# Mutating a minibinder against a Pseudomonas transcriptional regulator

Our target was a transcriptional regulator from Pseudomonas.

Target sequence: MSSIPPPTPPMDGLASAVEKAGGQSALAKILHCSPQAIQKWCARGRVPAERVISIESATGVPRHLLRPDLYLEALPNLDANDTPTPEEVAVR

Starting minibinder: SYDELLKIQDKIDDTEMDIEELEIAIAAGQASPAKLAALRQNRANLRALKREMRSAMRDLYKNGSPEDIKMGRKMIKNAPSLMSPQ

A model of the two together, with the target as the first chain:
Amino acid sequence: MSSIPPPTPPMDGLASAVEKAGGQSALAKILHCSPQAIQKWCARGRVPAERVISIESATGVPRHLLRPDLYLEALPNLDANDTPTPEEVAVR
Amino acid sequence: SYDELLKIQDKIDDTEMDIEELEIAIAAGQASPAKLAALRQNRANLRALKREMRSAMRDLYKNGSPEDIKMGRKMIKNAPSLMSPQ
């Protein structure tokens, strides 16, 4: 490794997925889509909702990092009034 | 051919992302006649593209190589809404 990558924001799940797959073209082949589609998603900062599960499956990047607006991370219950349901974080 | 499916899929994804961005803006109070008209047009375009996808998939089953058919089925498994009439 000739250099250490800069700090990456923890919420950019799509960039992590591209890196883990080995590039935009590599991810596109795994997802059976065009590399141009991946490039457009990266530019928007958002993946299509229907692809989140297959990206997670292919790369290991959790769905709540890919679309945090659709999937909630399970959190410890510090207050009984705000209880996330752990079973629903992975599926909606 | 599988290449044709890829082209239609790219247009569907792009249109769905445009629809979602319009929906988010409208929900955030940024509605306008132009955004509402764009949303209607994009929804109509999406329906037409999904009809095109279903037609292209039928043609692939009839005329495609076994490998192309396999790849088309994997595409739909990864994104089932491509075949949805909505």
């Amino acid at each position: 490794m000739s250099s250490i990558p800069p700090p990456t924001p923890p919420m950019d799940g799509l960039a992590s997925a591209v890196e883990k797959a080995g590039g935009q073209s590599a991810l596109a082949k795994i997802l059976h889509c065009s590399p141009q589609a991946i490039q457009k998603w990266c530019a928007r900062g958002r993946v299509p909702a229907e692809r989140v599960i297959s990206i997670e499956s292919a790369t290991g990047v959790p769905r709540h990092l890919l679309r945090p607006d659709l999937y909630l991370e399970a959190l410890p219950n510090l207050d009984a009034n705000d209880t996330p349901t752990p079973e629903e974080v992975a599926v909606r | 051919s599988y290449d044709e499916l890829l082209k239609i899929q790219d247009k569907i994804d792009d249109t769905e992302m445009d629809i979602e961005e319009l929906e988010i803006a409208i929900a955030a109070g940024q509605a306008s006649p132009a955004k509402l008209a764009a949303l209607r047009q994009n929804r109509a375009n999406l329906r037409a593209l999904k009809r095109e996808m279903r037609s292209a998939m039928r043609d692939l089953y009839k005329n495609g190589s076994p490998e192309d058919i396999k790849m088309g089925r994997k595409m739909i498994k990864n994104a089932p809404s491509l075949m949805s009439p909505q």

All structures and outcomes here were computed rather than measured, with each mutation's effect inferred from how a structure prediction model rated the interface.

## D18H

We began with D18H, in the binder's first helix, and predicted affinity stayed about level. The aspartate had formed a salt bridge with target R44, which the histidine only grazed. That bridge appeared dispensable here. The starting design remained our reference, the best design so far and the basis for the next mutant.

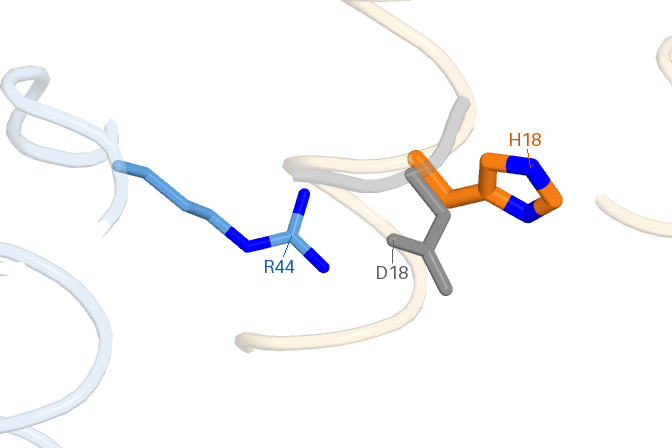
D18H beside target R44, with the old side chain in gray, the new one in orange and target residues in blue. Here and below, any dashes link polar atoms that lie close in one sampled model; the text follows the consensus of the predictions, so the two can differ.

## D10K

With D10K, in the same helix, predicted affinity fell sharply. The aspartate had only brushed target S34 and A37. Lysine lay against target Q36 and A37 but brought its positive charge near target K40, a plausible source of repulsion. Binder Q9 also lost its hydrogen bond to target R51 and gained one to the backbone of target S34.

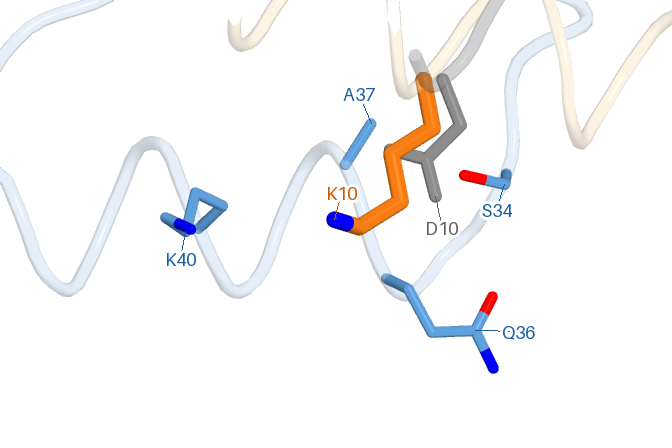
D10K with target S34, Q36, A37 and K40.

## K74A/S81E

Next came K74A in helix 3 with S81E in a loop, and this mutant came out behind in the prediction. Alanine kept the contact with target H32, but glutamate gave up serine's hydrogen bond to target E50. Binder Q9 also lost its hold on target H32, C33 and R51. That may have mattered, though neither mutation could be blamed alone.

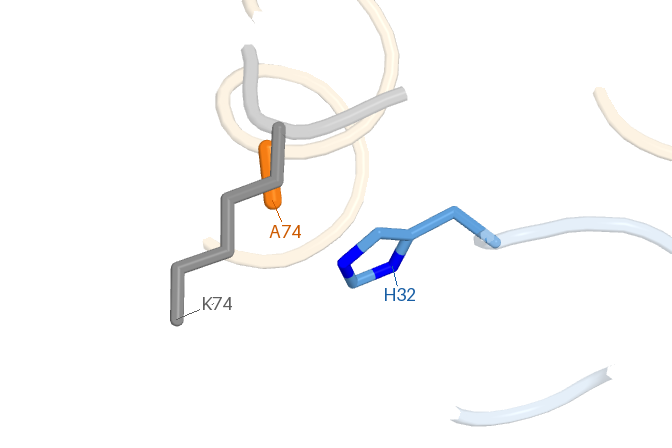
K74A beside target H32.

## D14I/M17L

The helix 1 pair D14I/M17L gave a predicted gain. Isoleucine replaced a salt bridge to target K40 with packing against that lysine. Leucine kept methionine's contacts with target R44 and P48 and added R46, while binder D10 settled against target A37 and K40.

Why might nonpolar residues suit such a basic surface? Lysine and arginine carry their charges on long hydrocarbon stems, which can offer good packing. The two contributions were not separated, and both mutations entered the new reference.

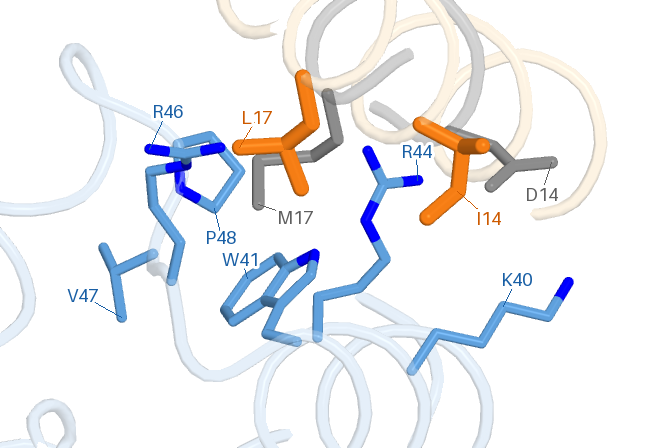
D14I/M17L among target K40, W41, R44, R46, V47 and P48.

## D10Q

On that new background, D10Q produced a large predicted loss. Glutamine rested against target Q36 and A37, but the salt bridge that aspartate now made with target K40 was gone, and binder Q9's hydrogen bonds were rearranged. Since a neutral replacement had fared badly as well as a positive one, the aspartate itself seemed valuable.

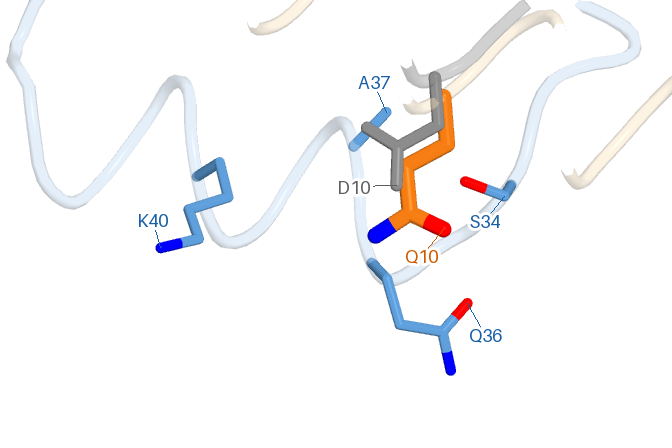
D10Q with target S34, Q36, A37 and K40.

## E16R

E16R reversed a charge in helix 1, and predicted affinity rose. The glutamate had sat close to another acid, target E50. Arginine packed against E50 and formed a salt bridge with it, while binder S81 lost its hydrogen bond there. Relief of charge repulsion was a likely explanation, and E16R was carried forward into the reference.

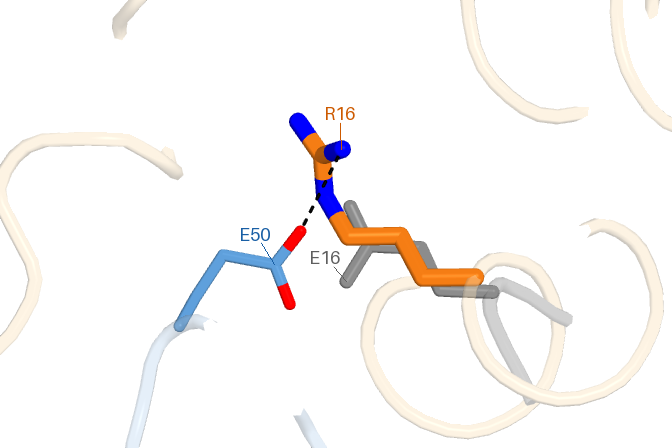
E16R beside target E50.

## N78I

In helix 3, N78I was expected neither to help nor to hurt. Asparagine had leaned on target L31, and isoleucine reached both L31 and S54. The extra packing brought no evident advantage, so the reference kept its asparagine.

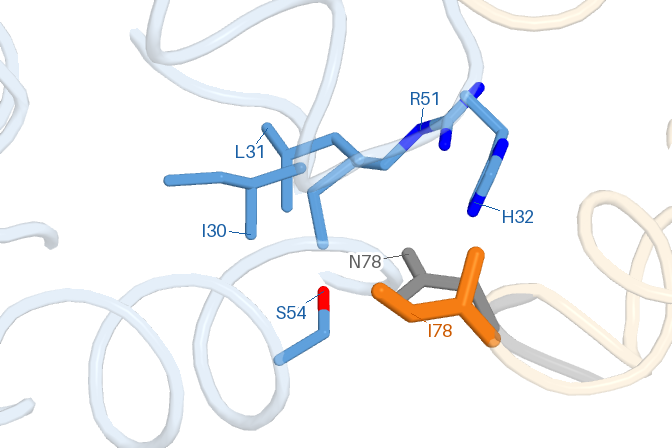
N78I with target I30, L31, H32, R51 and S54.

## R51K

R51K changed the binder's own R51, in helix 2, and left predicted affinity essentially unchanged. Neither arginine nor lysine made a lasting contact with the target, so this charge-preserving swap probably gave the interface little to respond to.

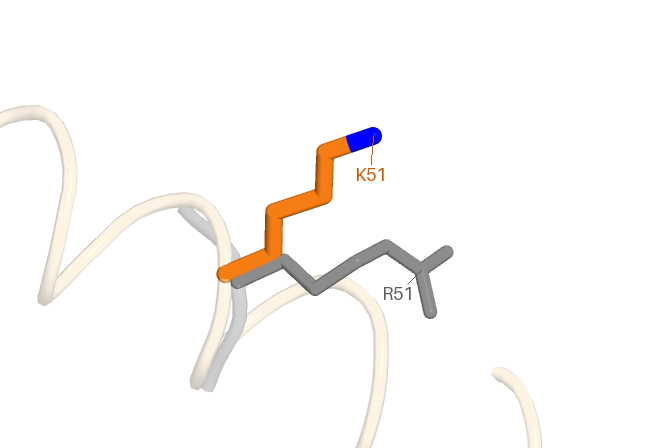
Binder R51K, with no target residue near enough to be drawn.

## D13E/K74Y

Together, D13E in helix 1 and K74Y in helix 3 were expected to reduce affinity. Glutamate preserved the salt bridge to target R51 but lost aspartate's packing against target W41 and P48. Tyrosine, like the lysine before it, lay against target H32. The lost packing was a reasonable suspect, although this mutant could not isolate it.

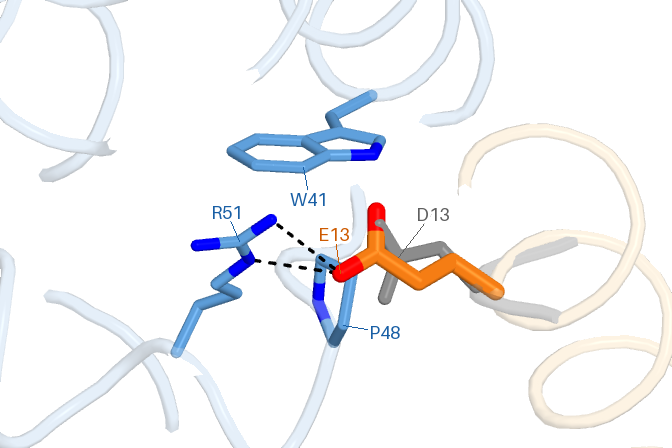
D13E with target W41, P48 and R51.

## L6A/A79E

The mutant combining L6A in helix 1 with A79E in a loop came out far behind in the prediction. Trimming the leucine removed its packing against target C33, and binder Q9 lost its hydrogen bonds and its own C33 contact. The new glutamate only skimmed target E50. Either lost packing or an acid near E50 could have contributed.

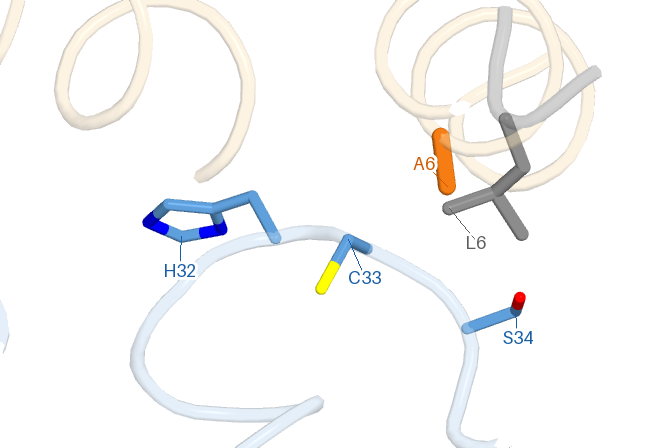
L6A with target H32, C33 and S34.

## R16A

Back at position 16, R16A came out about even with the reference in the prediction. Alanine gave up the packing and salt bridge with target E50, and binder E20 lost its bridge to target R46. This suggested that the earlier gain owed more to removing glutamate than to adding arginine. The reference retained R16.

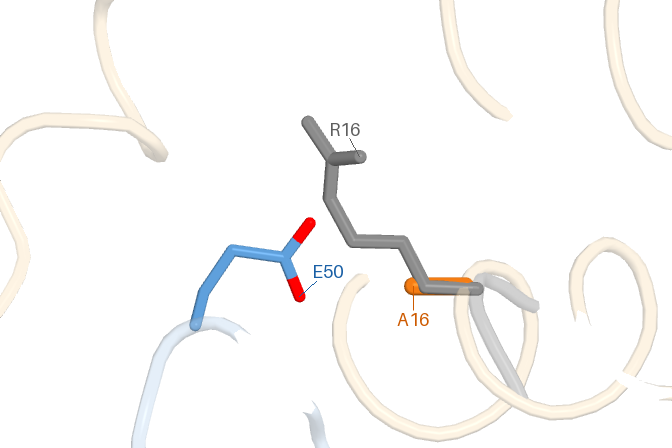
R16A beside target E50.

## L6M/E21L

L6M/E21L, both in helix 1, was expected to hurt considerably. Methionine still contacted target C33 and also reached H32. Leucine at position 21 packed against target R46 but forfeited glutamate's salt bridge to R44. Binder D10 also lost its bridge to target K40. Weaker charge pairing may have explained the result, with each mutation's share unresolved.

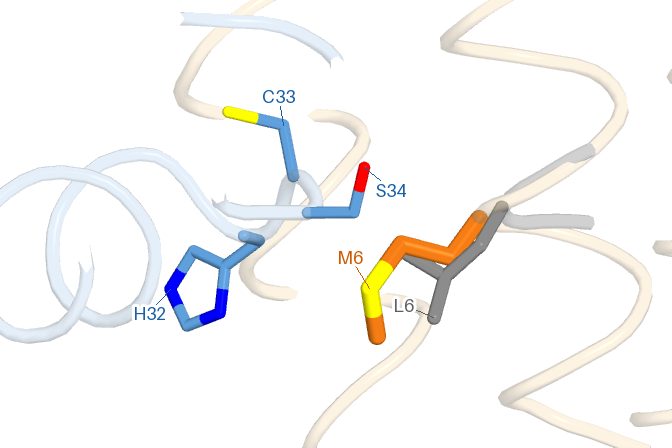
L6M with target H32, C33 and S34.

## Q9K/D13P

Predicted affinity fell steeply with Q9K/D13P. In the reference, binder Q9 hydrogen-bonded to the target's H32 backbone and R51, and binder D13 formed a salt bridge with that same arginine. The mutant could not be placed reliably, leaving no new contacts to read. Proline tends to disrupt helices and lysine might have repelled target R51, but both ideas remained conjecture.

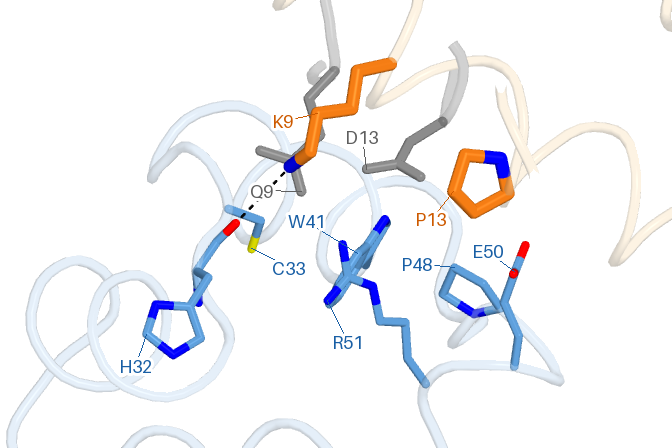
Q9K/D13P with target H32, C33, W41, P48, E50 and R51.

## D13Y

D13Y, on its own, was expected to enhance affinity. Tyrosine kept the contacts with target W41 and P48 and packed against target R51 in place of the salt bridge. That arginine now hydrogen-bonded to binder N78 instead of binder Q9.

An aromatic ring plausibly suited a patch of tryptophan, proline and arginine, all of which offer broad surfaces for packing. This also fitted the earlier loss with D13E/K74Y, which had kept the charge but shed the packing. D13Y joined the reference.

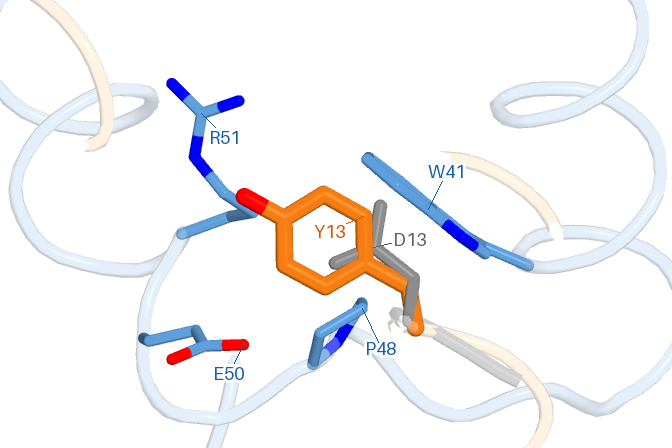
D13Y with target W41, P48, E50 and R51.

## D10G/A79V

Pairing D10G with the loop mutation A79V brought a large predicted loss. Binder D10 had packed against target A37 and bridged to K40, whereas binder A79 hardly reached target R51. No dependable arrangement emerged for the mutant. Losing the aspartate fitted the earlier results at position 10, though glycine's flexibility or the valine could also have mattered.

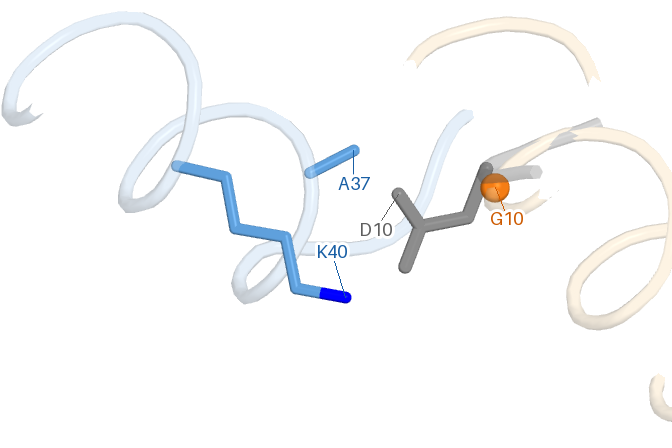
D10G laid onto the earlier design's pose, with target A37 and K40.

## I12F/S81Q

I12F in helix 1, with S81Q in the loop, made no appreciable difference to predicted affinity. Neither side chain at position 12 engaged the target consistently. Glutamine packed against target E50, which serine by now scarcely reached. Once again an added contact brought no clear benefit, and neither mutation was kept.

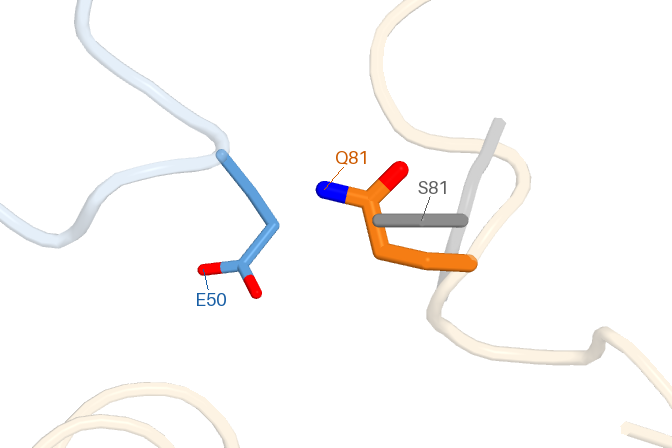
S81Q beside target E50.

## D18W

The D18W mutant came out far behind in the prediction. It removed the salt bridge to target R44, and its placement was too uncertain for contacts to explain the loss. Histidine had surrendered the same bridge harmlessly, albeit in the starting design, so tryptophan's bulk or hydrophobicity seemed a likelier cause than the missing charge.

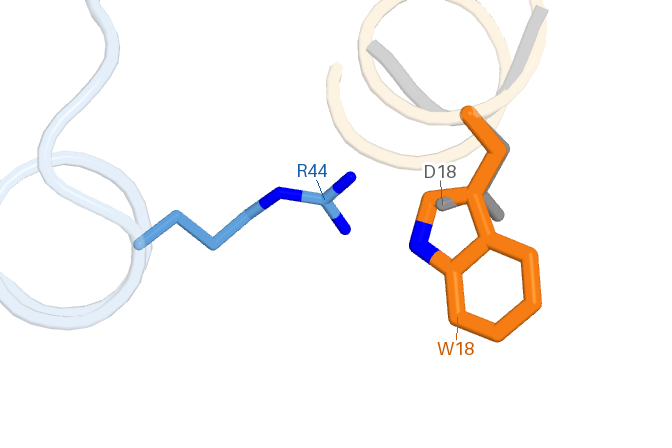
D18W laid onto the earlier design's pose, with target R44.

## I14Q/L17Q

With I14Q/L17Q, predicted affinity dropped a long way. Isoleucine had rested on target K40, and leucine on target R44, R46 and P48. The glutamine version yielded no trustworthy complex. The result was consistent with a need for nonpolar packing along this stretch of helix 1, without showing which position mattered more.

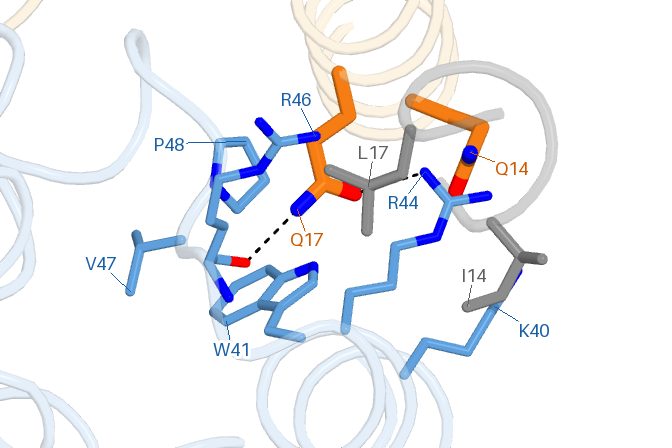
I14Q/L17Q among target K40, W41, R44, R46, V47 and P48.

## D10A/I24V

D10A/I24V, again within helix 1, was expected to reduce affinity greatly. Alanine could not supply aspartate's salt bridge to target K40, while binder I24 had made only glancing contact with target R46. The model found no convincing position for this mutant. The other substitutions at position 10 cast suspicion on D10A, but I24V was never tested alone.

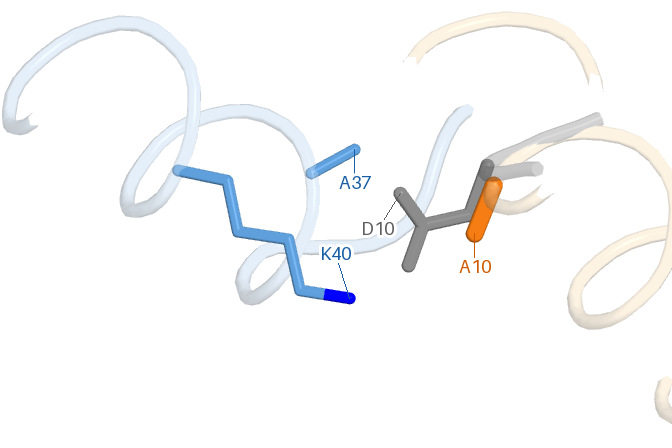
D10A laid onto the earlier design's pose, with target A37 and K40.

## D13Y/D14I/E16R/M17L

The best design overall carried D13Y/D14I/E16R/M17L. It came out far ahead of the start in the prediction, and its interface was modelled with confidence.

Final sequence: SYDELLKIQDKIYITRLDIEELEIAIAAGQASPAKLAALRQNRANLRALKREMRSAMRDLYKNGSPEDIKMGRKMIKNAPSLMSPQ

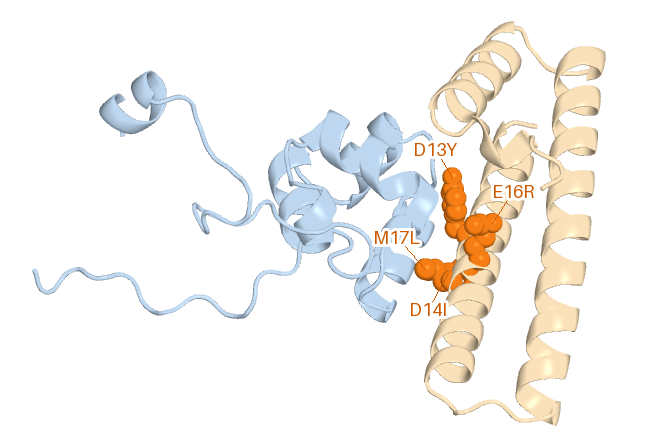
The whole final complex, with the target in pale blue, the binder in pale orange and the side chains that differ from the start as orange spheres.

So what did this target want from a binder? The predictions favored an interface carried by helix 1, with a largely nonpolar center: an aromatic residue at position 13 against target W41, P48 and R51, and aliphatic residues at 14 and 17 against target K40, R44, R46 and P48.

Around that center, they favored well-placed charges. The clearest case was binder D10, facing target K40, since every mutant that replaced it suffered a large predicted loss. Binder D18 and E21 paired with target R44, and binder E20 with target R46 and R67, though the evidence for needing each was weaker. Position 16, facing target E50, did best without an acid, and alanine served about as well as arginine. At the edge, the favored design kept binder L6 and Q9 against target C33, with Q9 hydrogen-bonded to the target's H32 backbone, while binder K74, M75 and N78 in helix 3 gathered around that histidine.

The predictions argued against replacing binder D10 or putting tryptophan at 18. On the less direct evidence of paired mutations, they also discouraged glutamines at 14 and 17, proline or glutamate at 13, and disturbing binder L6, Q9 or E21.